Substitutions in a nanobody directed at a bacterial DUF3168 domain-containing protein

Target, the DUF3168 domain-containing protein: MKRLYNKLLELLKEIPELKYIDLNFGQIMEEKPPLAYPAVLINIGVNSTDTFHDIFQQFNAEFTLSLVVKASDTSSLTEDQRREQALAYLDLSEKIYSKLQGYEDVHFEAFAFKSATEQNLRKGLKIVALRYSCGWKQEATKS

Starting nanobody (VHH): DVQLQASGGGSVQAGGSLRLSCVASQNIGDDYKSGWYRQVPGSQRERVALIYRSYIEYAGSVEGRFTISRDNAKNSIYLQMNNLKPEDSAVYYCRALTERPYWGQGTQVTVSS

The two are predicted to dock like this:
Amino acid sequence: MKRLYNKLLELLKEIPELKYIDLNFGQIMEEKPPLAYPAVLINIGVNSTDTFHDIFQQFNAEFTLSLVVKASDTSSLTEDQRREQALAYLDLSEKIYSKLQGYEDVHFEAFAFKSATEQNLRKGLKIVALRYSCGWKQEATKS
Amino acid sequence: DVQLQASGGGSVQAGGSLRLSCVASQNIGDDYKSGWYRQVPGSQRERVALIYRSYIEYAGSVEGRFTISRDNAKNSIYLQMNNLKPEDSAVYYCRALTERPYWGQGTQVTVSS
């Protein structure tokens, strides 16, 4: 799991628009969240494992990226300003997708985008959960 | 930068055998996921076989007929293809993967009925 988190950090840091990238430990719900926007908060979970051979274990995992952007009070925005805010958020989602979809290496099976779900967790913020699947095989350390 | 050279393709009648070879420009032993892929025109490349350390995996359509192997002293991986079928006709590619993929050039396999 730590190797997956570190890889996600490495890939997401290549998107300069992202000002804060960290594990999700609930900081969005704090009175003054210690975030810089736009932010990405990372959740990682192992969904299942399977023994493939006597010495290998398949790990099936999922990670969720909570993309968090400031949503200004829209009552004071023009139509063009509202449109620009929406387009910027979608553009970030596409940049994240371009970095992650199909990524593989010696450790990770290809990342696969699963869903995008808008969340209304906090007034003044636009939050989208971007879900991906991934996996890896882990060999027993005795050889 | 790893360079891969695939060879051993050709024409064979159904039921025949071929052995593909892929030679790397440097050691591609336990630090790489190595394998064979194939592609017919108009389709995506599909993985045929993978070797990583002691782990070996085959596509279901070739399991029992194809065998991947590795010779680390020669920086080579092989695909022994037995009981070939017309459906196995494709361009075959080797790949070595670490932090990025390295592909060999294709070698054509043609199986006639």

The site centered on an acidic target loop containing Glu104, Asp105 and Val106, with Phe56, Lys137 and Glu139 nearby. The binder's CDR1 and CDR3 met the loop, while CDR2 met the other residues. Numbering is sequential along each chain and follows no antibody scheme. All structures were modeled, and every effect on binding is a prediction drawn from them. Each mutant was compared with the parent, the best design up to that point.

(1) Per the model, R53N+T98L probably impaired recognition of the target. In the parent, CDR2 Arg53 formed a salt bridge with target Glu139, and CDR3 Thr98 made a backbone-to-backbone hydrogen bond with target Val106. Neutral asparagine cannot form a salt bridge, but the mutant could not be placed reliably, so the cause remained uncertain.

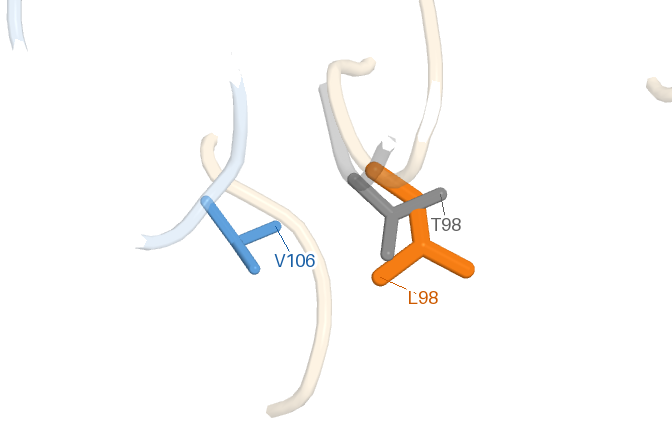
T98L beside target Val106, with the old side chain in gray, the new one in orange and target residues in blue. Only one of the repeated predictions is pictured each time, with dashes for its possible hydrogen bonds; some don't hold up in repeat predictions, and the text doesn't count them.

(2) Under T98L+R100N, predicted affinity went down. Binder Arg100, in CDR3, had no persistent contact to lose, and the bond from Thr98 to target Val106 used only the main chain. The parent's contacts did not explain the result, and the mutant's position was unresolved.

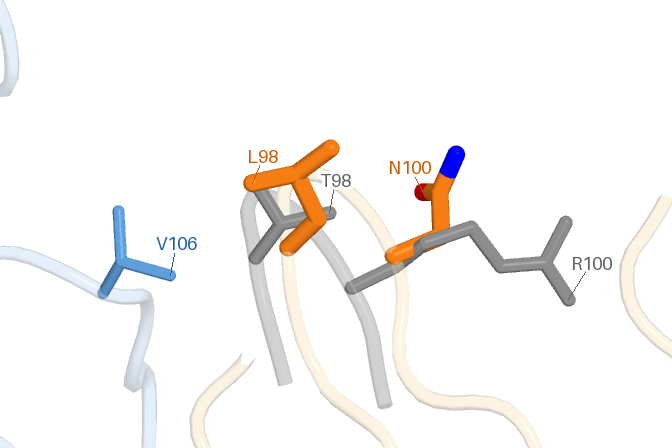
T98L+R100N, shown with target Val106.

(3) K33S+S54E+Y55P+E99A seemed to hurt modeled binding severely. CDR1 Lys33 had hydrogen-bonded to the backbone of target Asp105 and Val106, a reach that serine lacks. In CDR2, Ser54 had hydrogen-bonded to target Glu139, which a glutamate might repel, and Tyr55 had rested against target Phe56 and Lys137. Binder Glu99 had only grazed the loop. No dependable complex emerged to separate these effects.

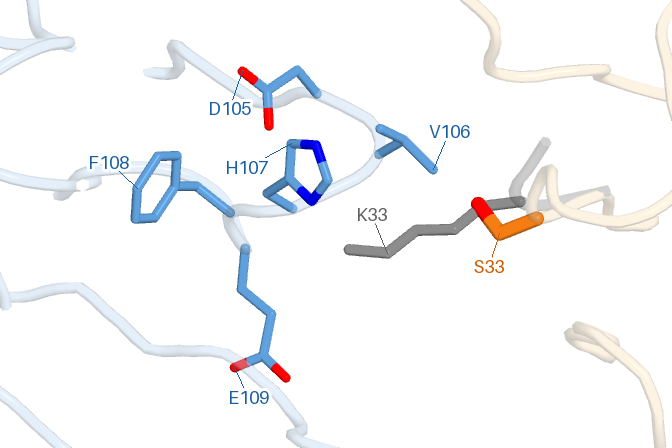
K33S overlaid on the parent's pose, with target Asp105 through Glu109.

(4) With D31E+Y32E, the binder was predicted to bind much more tightly. Both CDR1 positions only brushed target Val106, before and after, and the gains lay elsewhere. Framework Tyr37 acquired a hydrogen bond to target Glu104, and framework Arg47 a salt bridge to the same carboxylate. Binder Tyr52 moved from target Val106 to Phe56, while Arg53 lost its packing against target Glu139 but kept the salt bridge. The pair may have acted indirectly, by changing how the nanobody sat. This mutant became the parent.

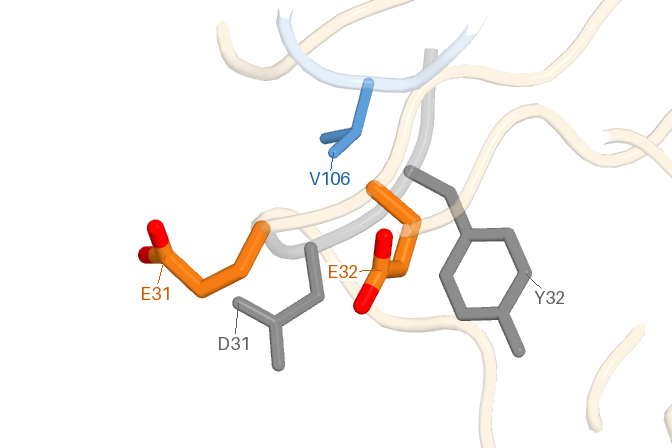
D31E+Y32E beside target Val106.

(5) Y55N+T98R+E99R+R100N was judged strongly destabilizing for the modeled complex. In the new parent, binder Glu99 hydrogen-bonded to target His107 and, through its backbone, to target Lys7. Arginine reversed the charge there, while Asn55 removed the ring that lay against target Phe56 and Lys137. Either could have mattered, as could the changes at 98 and 100, since the model settled on no clear arrangement.

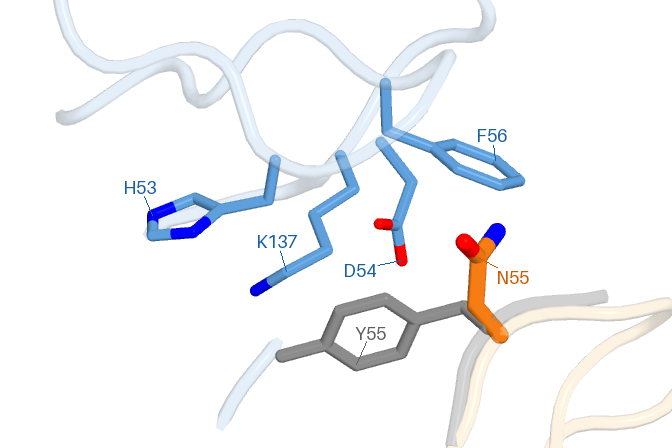
Y55N overlaid on the parent's pose, with target His53, Asp54, Phe56 and Lys137.

(6) According to the model, L97D+T98N+R100L+P101R probably impaired recognition greatly. In CDR3, Leu97 had lain against target Glu104 and Asp105, and Pro101 against target Tyr103. Aspartate plausibly brought like charges together, and losing proline may have loosened the loop whose backbone bonded to target Val106. The mutant's geometry was too uncertain to check either idea.

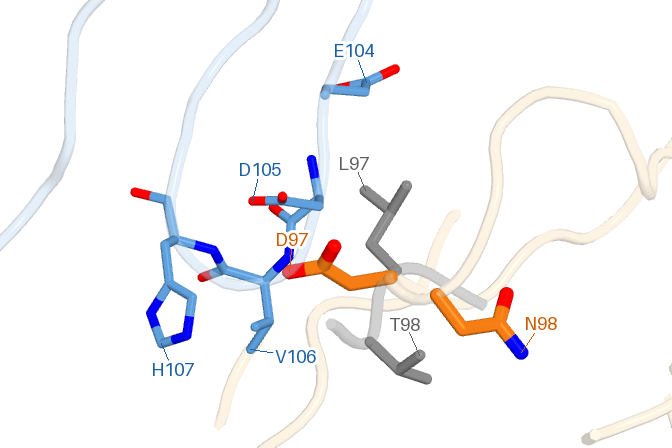
L97D+T98N overlaid on the parent's pose, with target Glu104 through His107.

(7) Under K33N+Y52D+S54G+L97E, expected affinity fell sharply, and no credible binding mode was found. The mutant lost the lysine that bonded to the backbone of target Asp105 and the ring that met target Phe56. It also introduced a carboxylate at 97, where leucine had faced the acidic loop. Binder Ser54 had made only marginal contact in this parent, so it seemed a less likely cause.

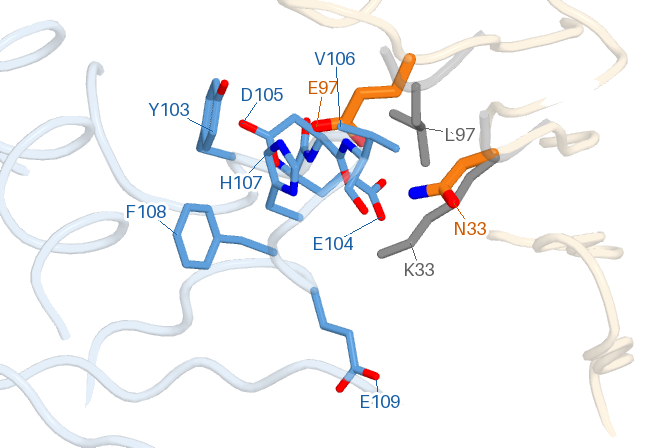
K33N+L97E overlaid on the parent's pose, with target Tyr103 through Glu109.

(8) D30G+E57D+E99Y+P101E appeared very harmful to predicted binding, leaving the orientation undefined. Binder Asp30 and Glu57 had no lasting contacts, so suspicion fell on CDR3. Tyr99 replaced the carboxylate paired with target His107, and Glu101 put a charge where proline had stacked against target Tyr103.

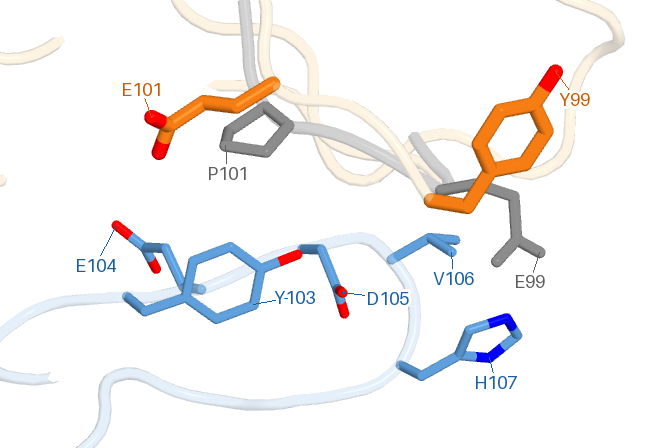
E99Y+P101E overlaid on the parent's pose, with target Tyr103 through His107.

(9) With R53N+T98L, now on the D31E+Y32E background, the binder was predicted to bind much less tightly. Binder Arg53 had contacted target Phe56 as well as pairing with Glu139, and the short asparagine may have served neither role. As in mutant 1, the complex was poorly defined and neither substitution was isolated.

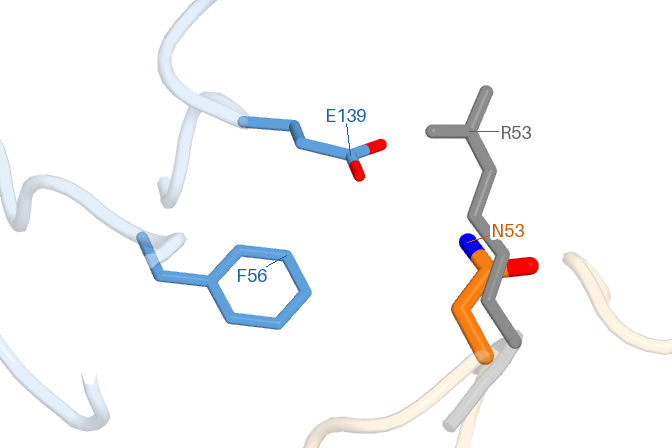
R53N with target Phe56 and Glu139.

(10) T98L+R100N was computed to be roughly neutral for binding to the target, and was not retained. Binder Leu98 preserved the main-chain bond to target Val106, which did not need the threonine hydroxyl. Position 100 stayed peripheral, trading light contact with target Glu14 and Tyr103 for light contact with Lys7, Glu10 and Tyr103. The contrast with mutant 2 suggested that tolerance depended on the background.

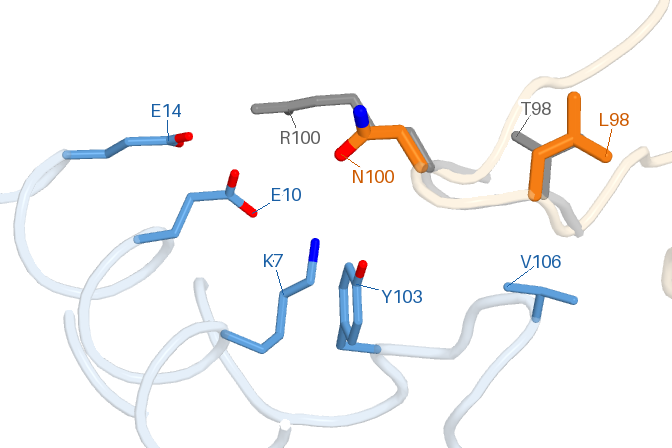
T98L+R100N with target Lys7, Glu10, Glu14, Tyr103 and Val106.

(11) Per the model, K33R+Y52L+L97I+E99Y probably weakened recognition considerably, and no trustworthy placement resulted. Arg33 kept the charge and Ile97 the hydrophobicity, but both changed shape against the target loop. The mutant also gave up the aromatic partner of target Phe56 at 52 and the acidic partner of His107 at 99, so the conservative substitutions could not be judged separately.

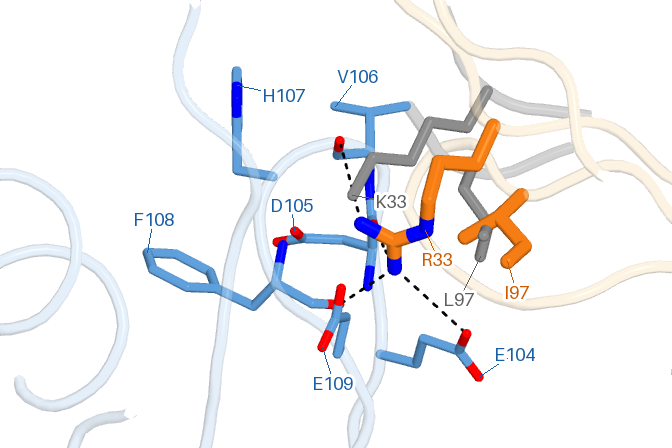
K33R+L97I with target Glu104 through Glu109.

(12) Under R53L+S54H+E99Q+P101G, predicted affinity dropped steeply. Leu53 could not pair with target Glu139, and His54 added bulk near target Ile55 and Phe56. Gln99 could still hydrogen-bond but lacked the charge, while Gly101 removed the ring touching target Tyr103 and may have made CDR3 more flexible. The model could not locate the binder with certainty.

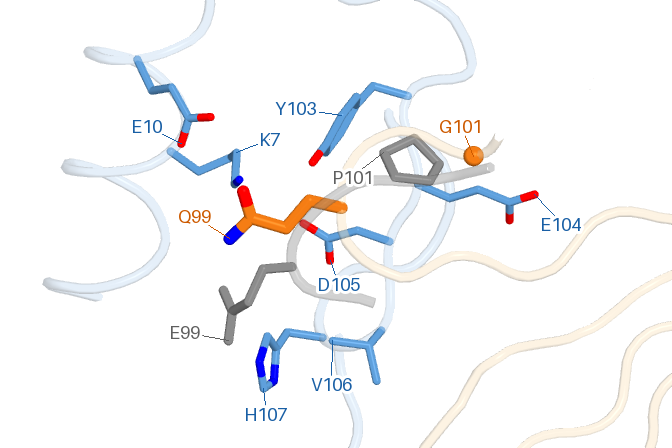
E99Q+P101G with target Lys7, Glu10 and Tyr103 through His107.

(13) Y52N+Y55T+T98V+E99G seemed to do major damage to modeled binding, with no well-defined complex. Both CDR2 rings facing target Phe56 gave way to small polar side chains, probably leaving that surface poorly covered. Gly99 had no side chain to offer target His107, whereas Val98 could in principle have kept the backbone bond to target Val106.

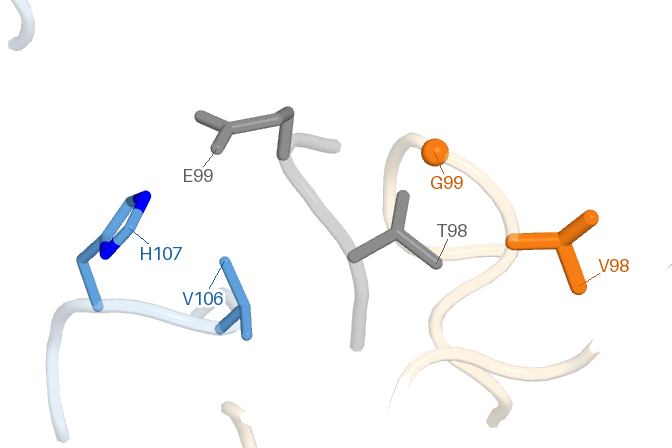
E99G+T98V overlaid on the parent's pose, with target Val106 and His107.

(14) With K33E+P101F, the binder was expected to bind far less tightly, and its position was indeterminate. Glu33 replaced a donor to the backbone of target Asp105 with a negative charge beside an acidic loop. Phe101 may also have been too bulky where proline had met target Tyr103.

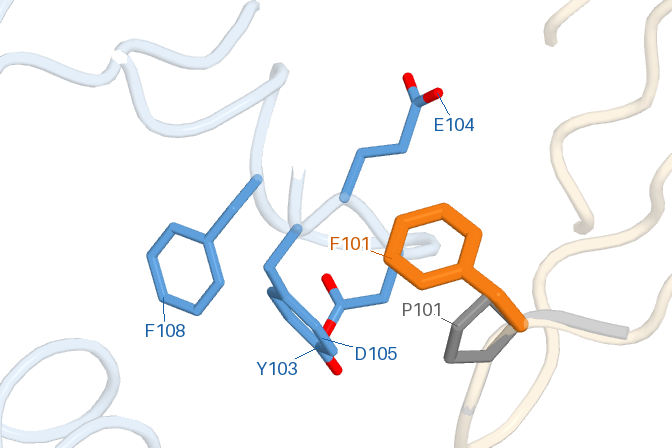
P101F overlaid on the parent's pose, with target Tyr103, Glu104, Asp105 and Phe108.

(15) E31F+Y55F+R95I+L97S was predicted to be strongly destabilizing for binding. Ile95 removed the CDR3 salt bridge to target Glu104, and Ser97 shrank the side chain lying against Glu104 and Asp105, making these the likeliest causes. Phe55 retained a ring for target Phe56, and binder Glu31 had made little contact, but without a reliable structure neither change could be cleared.

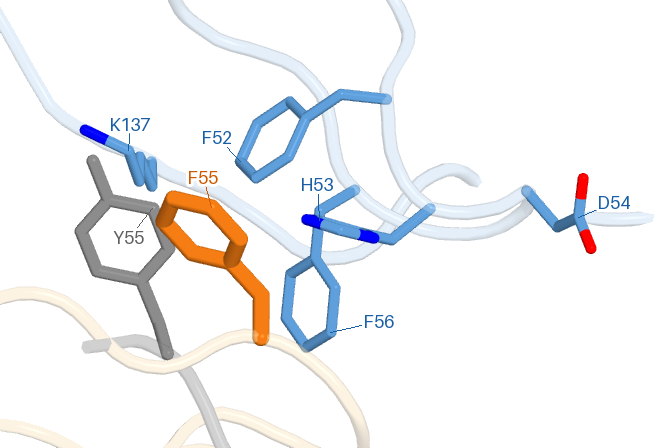
Y55F with target Phe52, His53, Asp54, Phe56 and Lys137.

(16) In the model, Y52F+R53N+T98L+R100N probably enhanced recognition. Binder Phe52 kept the contact with target Phe56 and added Lys137, whose aliphatic stem can suit a nonpolar ring. Leu98 held the backbone bond to target Val106, Glu32 now packed against that valine, and Asn100 remained peripheral. Asn53 had no consistent contact, so the salt bridge to target Glu139 was dispensable here, despite mutants 1 and 9. Y52F may have compensated, but it was never tested alone. This mutant became the parent.

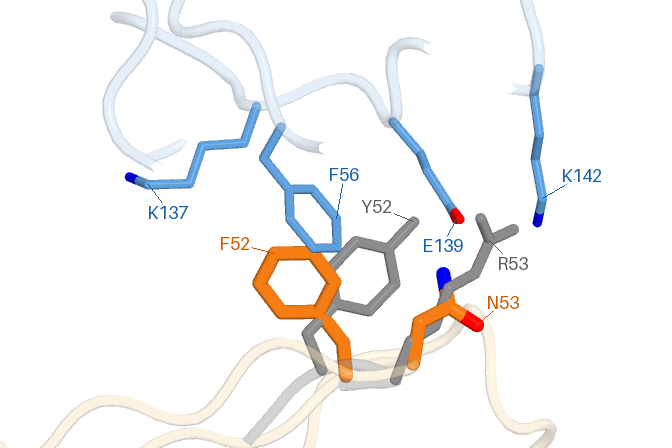
Y52F+R53N with target Phe56, Lys137, Glu139 and Lys142.

(17) Under K33R+F52W+Y55R+L97H, computed affinity declined markedly, and no convincing complex formed. Trp52 enlarged the ring against target Phe56 and Lys137. Arg55 put a positive charge near that lysine, where tyrosine had contacted target His53, Phe56 and Lys137. Arg33 and His97 reshaped the contacts with the acidic loop, so crowding and repulsion were both plausible.

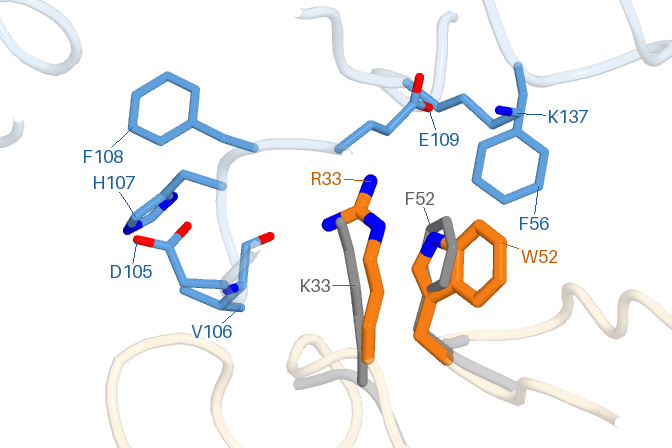
K33R+F52W overlaid on the parent's pose, with target Phe56, Asp105 through Glu109, and Lys137.

The best design was mutant 16, carrying D31E+Y32E+Y52F+R53N+T98L+R100N. Its predicted binding was far better than that of the starting nanobody, with moderate confidence in the interface.

Final sequence: DVQLQASGGGSVQAGGSLRLSCVASQNIGDEEKSGWYRQVPGSQRERVALIFNSYIEYAGSVEGRFTISRDNAKNSIYLQMNNLKPEDSAVYYCRALLENPYWGQGTQVTVSS

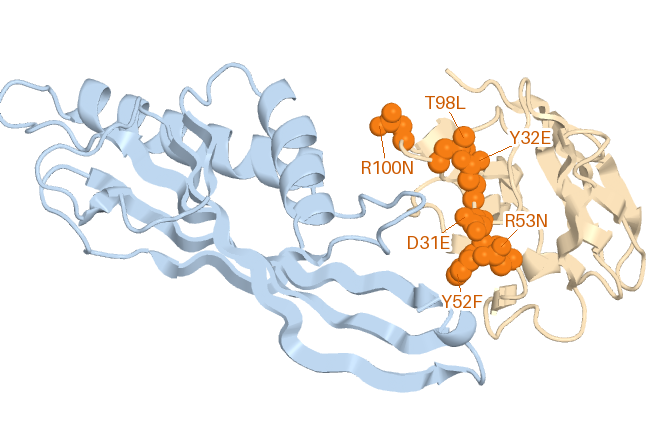
The whole final complex, with the target in pale blue, the binder in pale orange and side chains that differ from the start as orange spheres.

The predictions favored a binder that surrounded target Glu104 with positive charges and hydrogen-bond donors, namely Arg47, Arg95 and Tyr37. They also favored Lys33 reaching the backbone of target Asp105, nonpolar Leu97 against the same loop, and glutamates at 31 and 32. Position 98 needed its backbone bonded to target Val106, with threonine or leucine serving, while Glu99 met target His107 and Lys7, and compact Pro101 met target Tyr103. On the target's Phe56 and Lys137 surface, the preference was for aromatic side chains, Phe52 and Tyr55. Arginine at 53 and 100 was replaceable, though only in some combinations.

The predictions argued against acidic side chains at 33 or 97, loss of the CDR2 rings, and replacement of Arg95, Glu99 or Pro101. Because every mutant combined substitutions, these position-specific preferences remained inferences.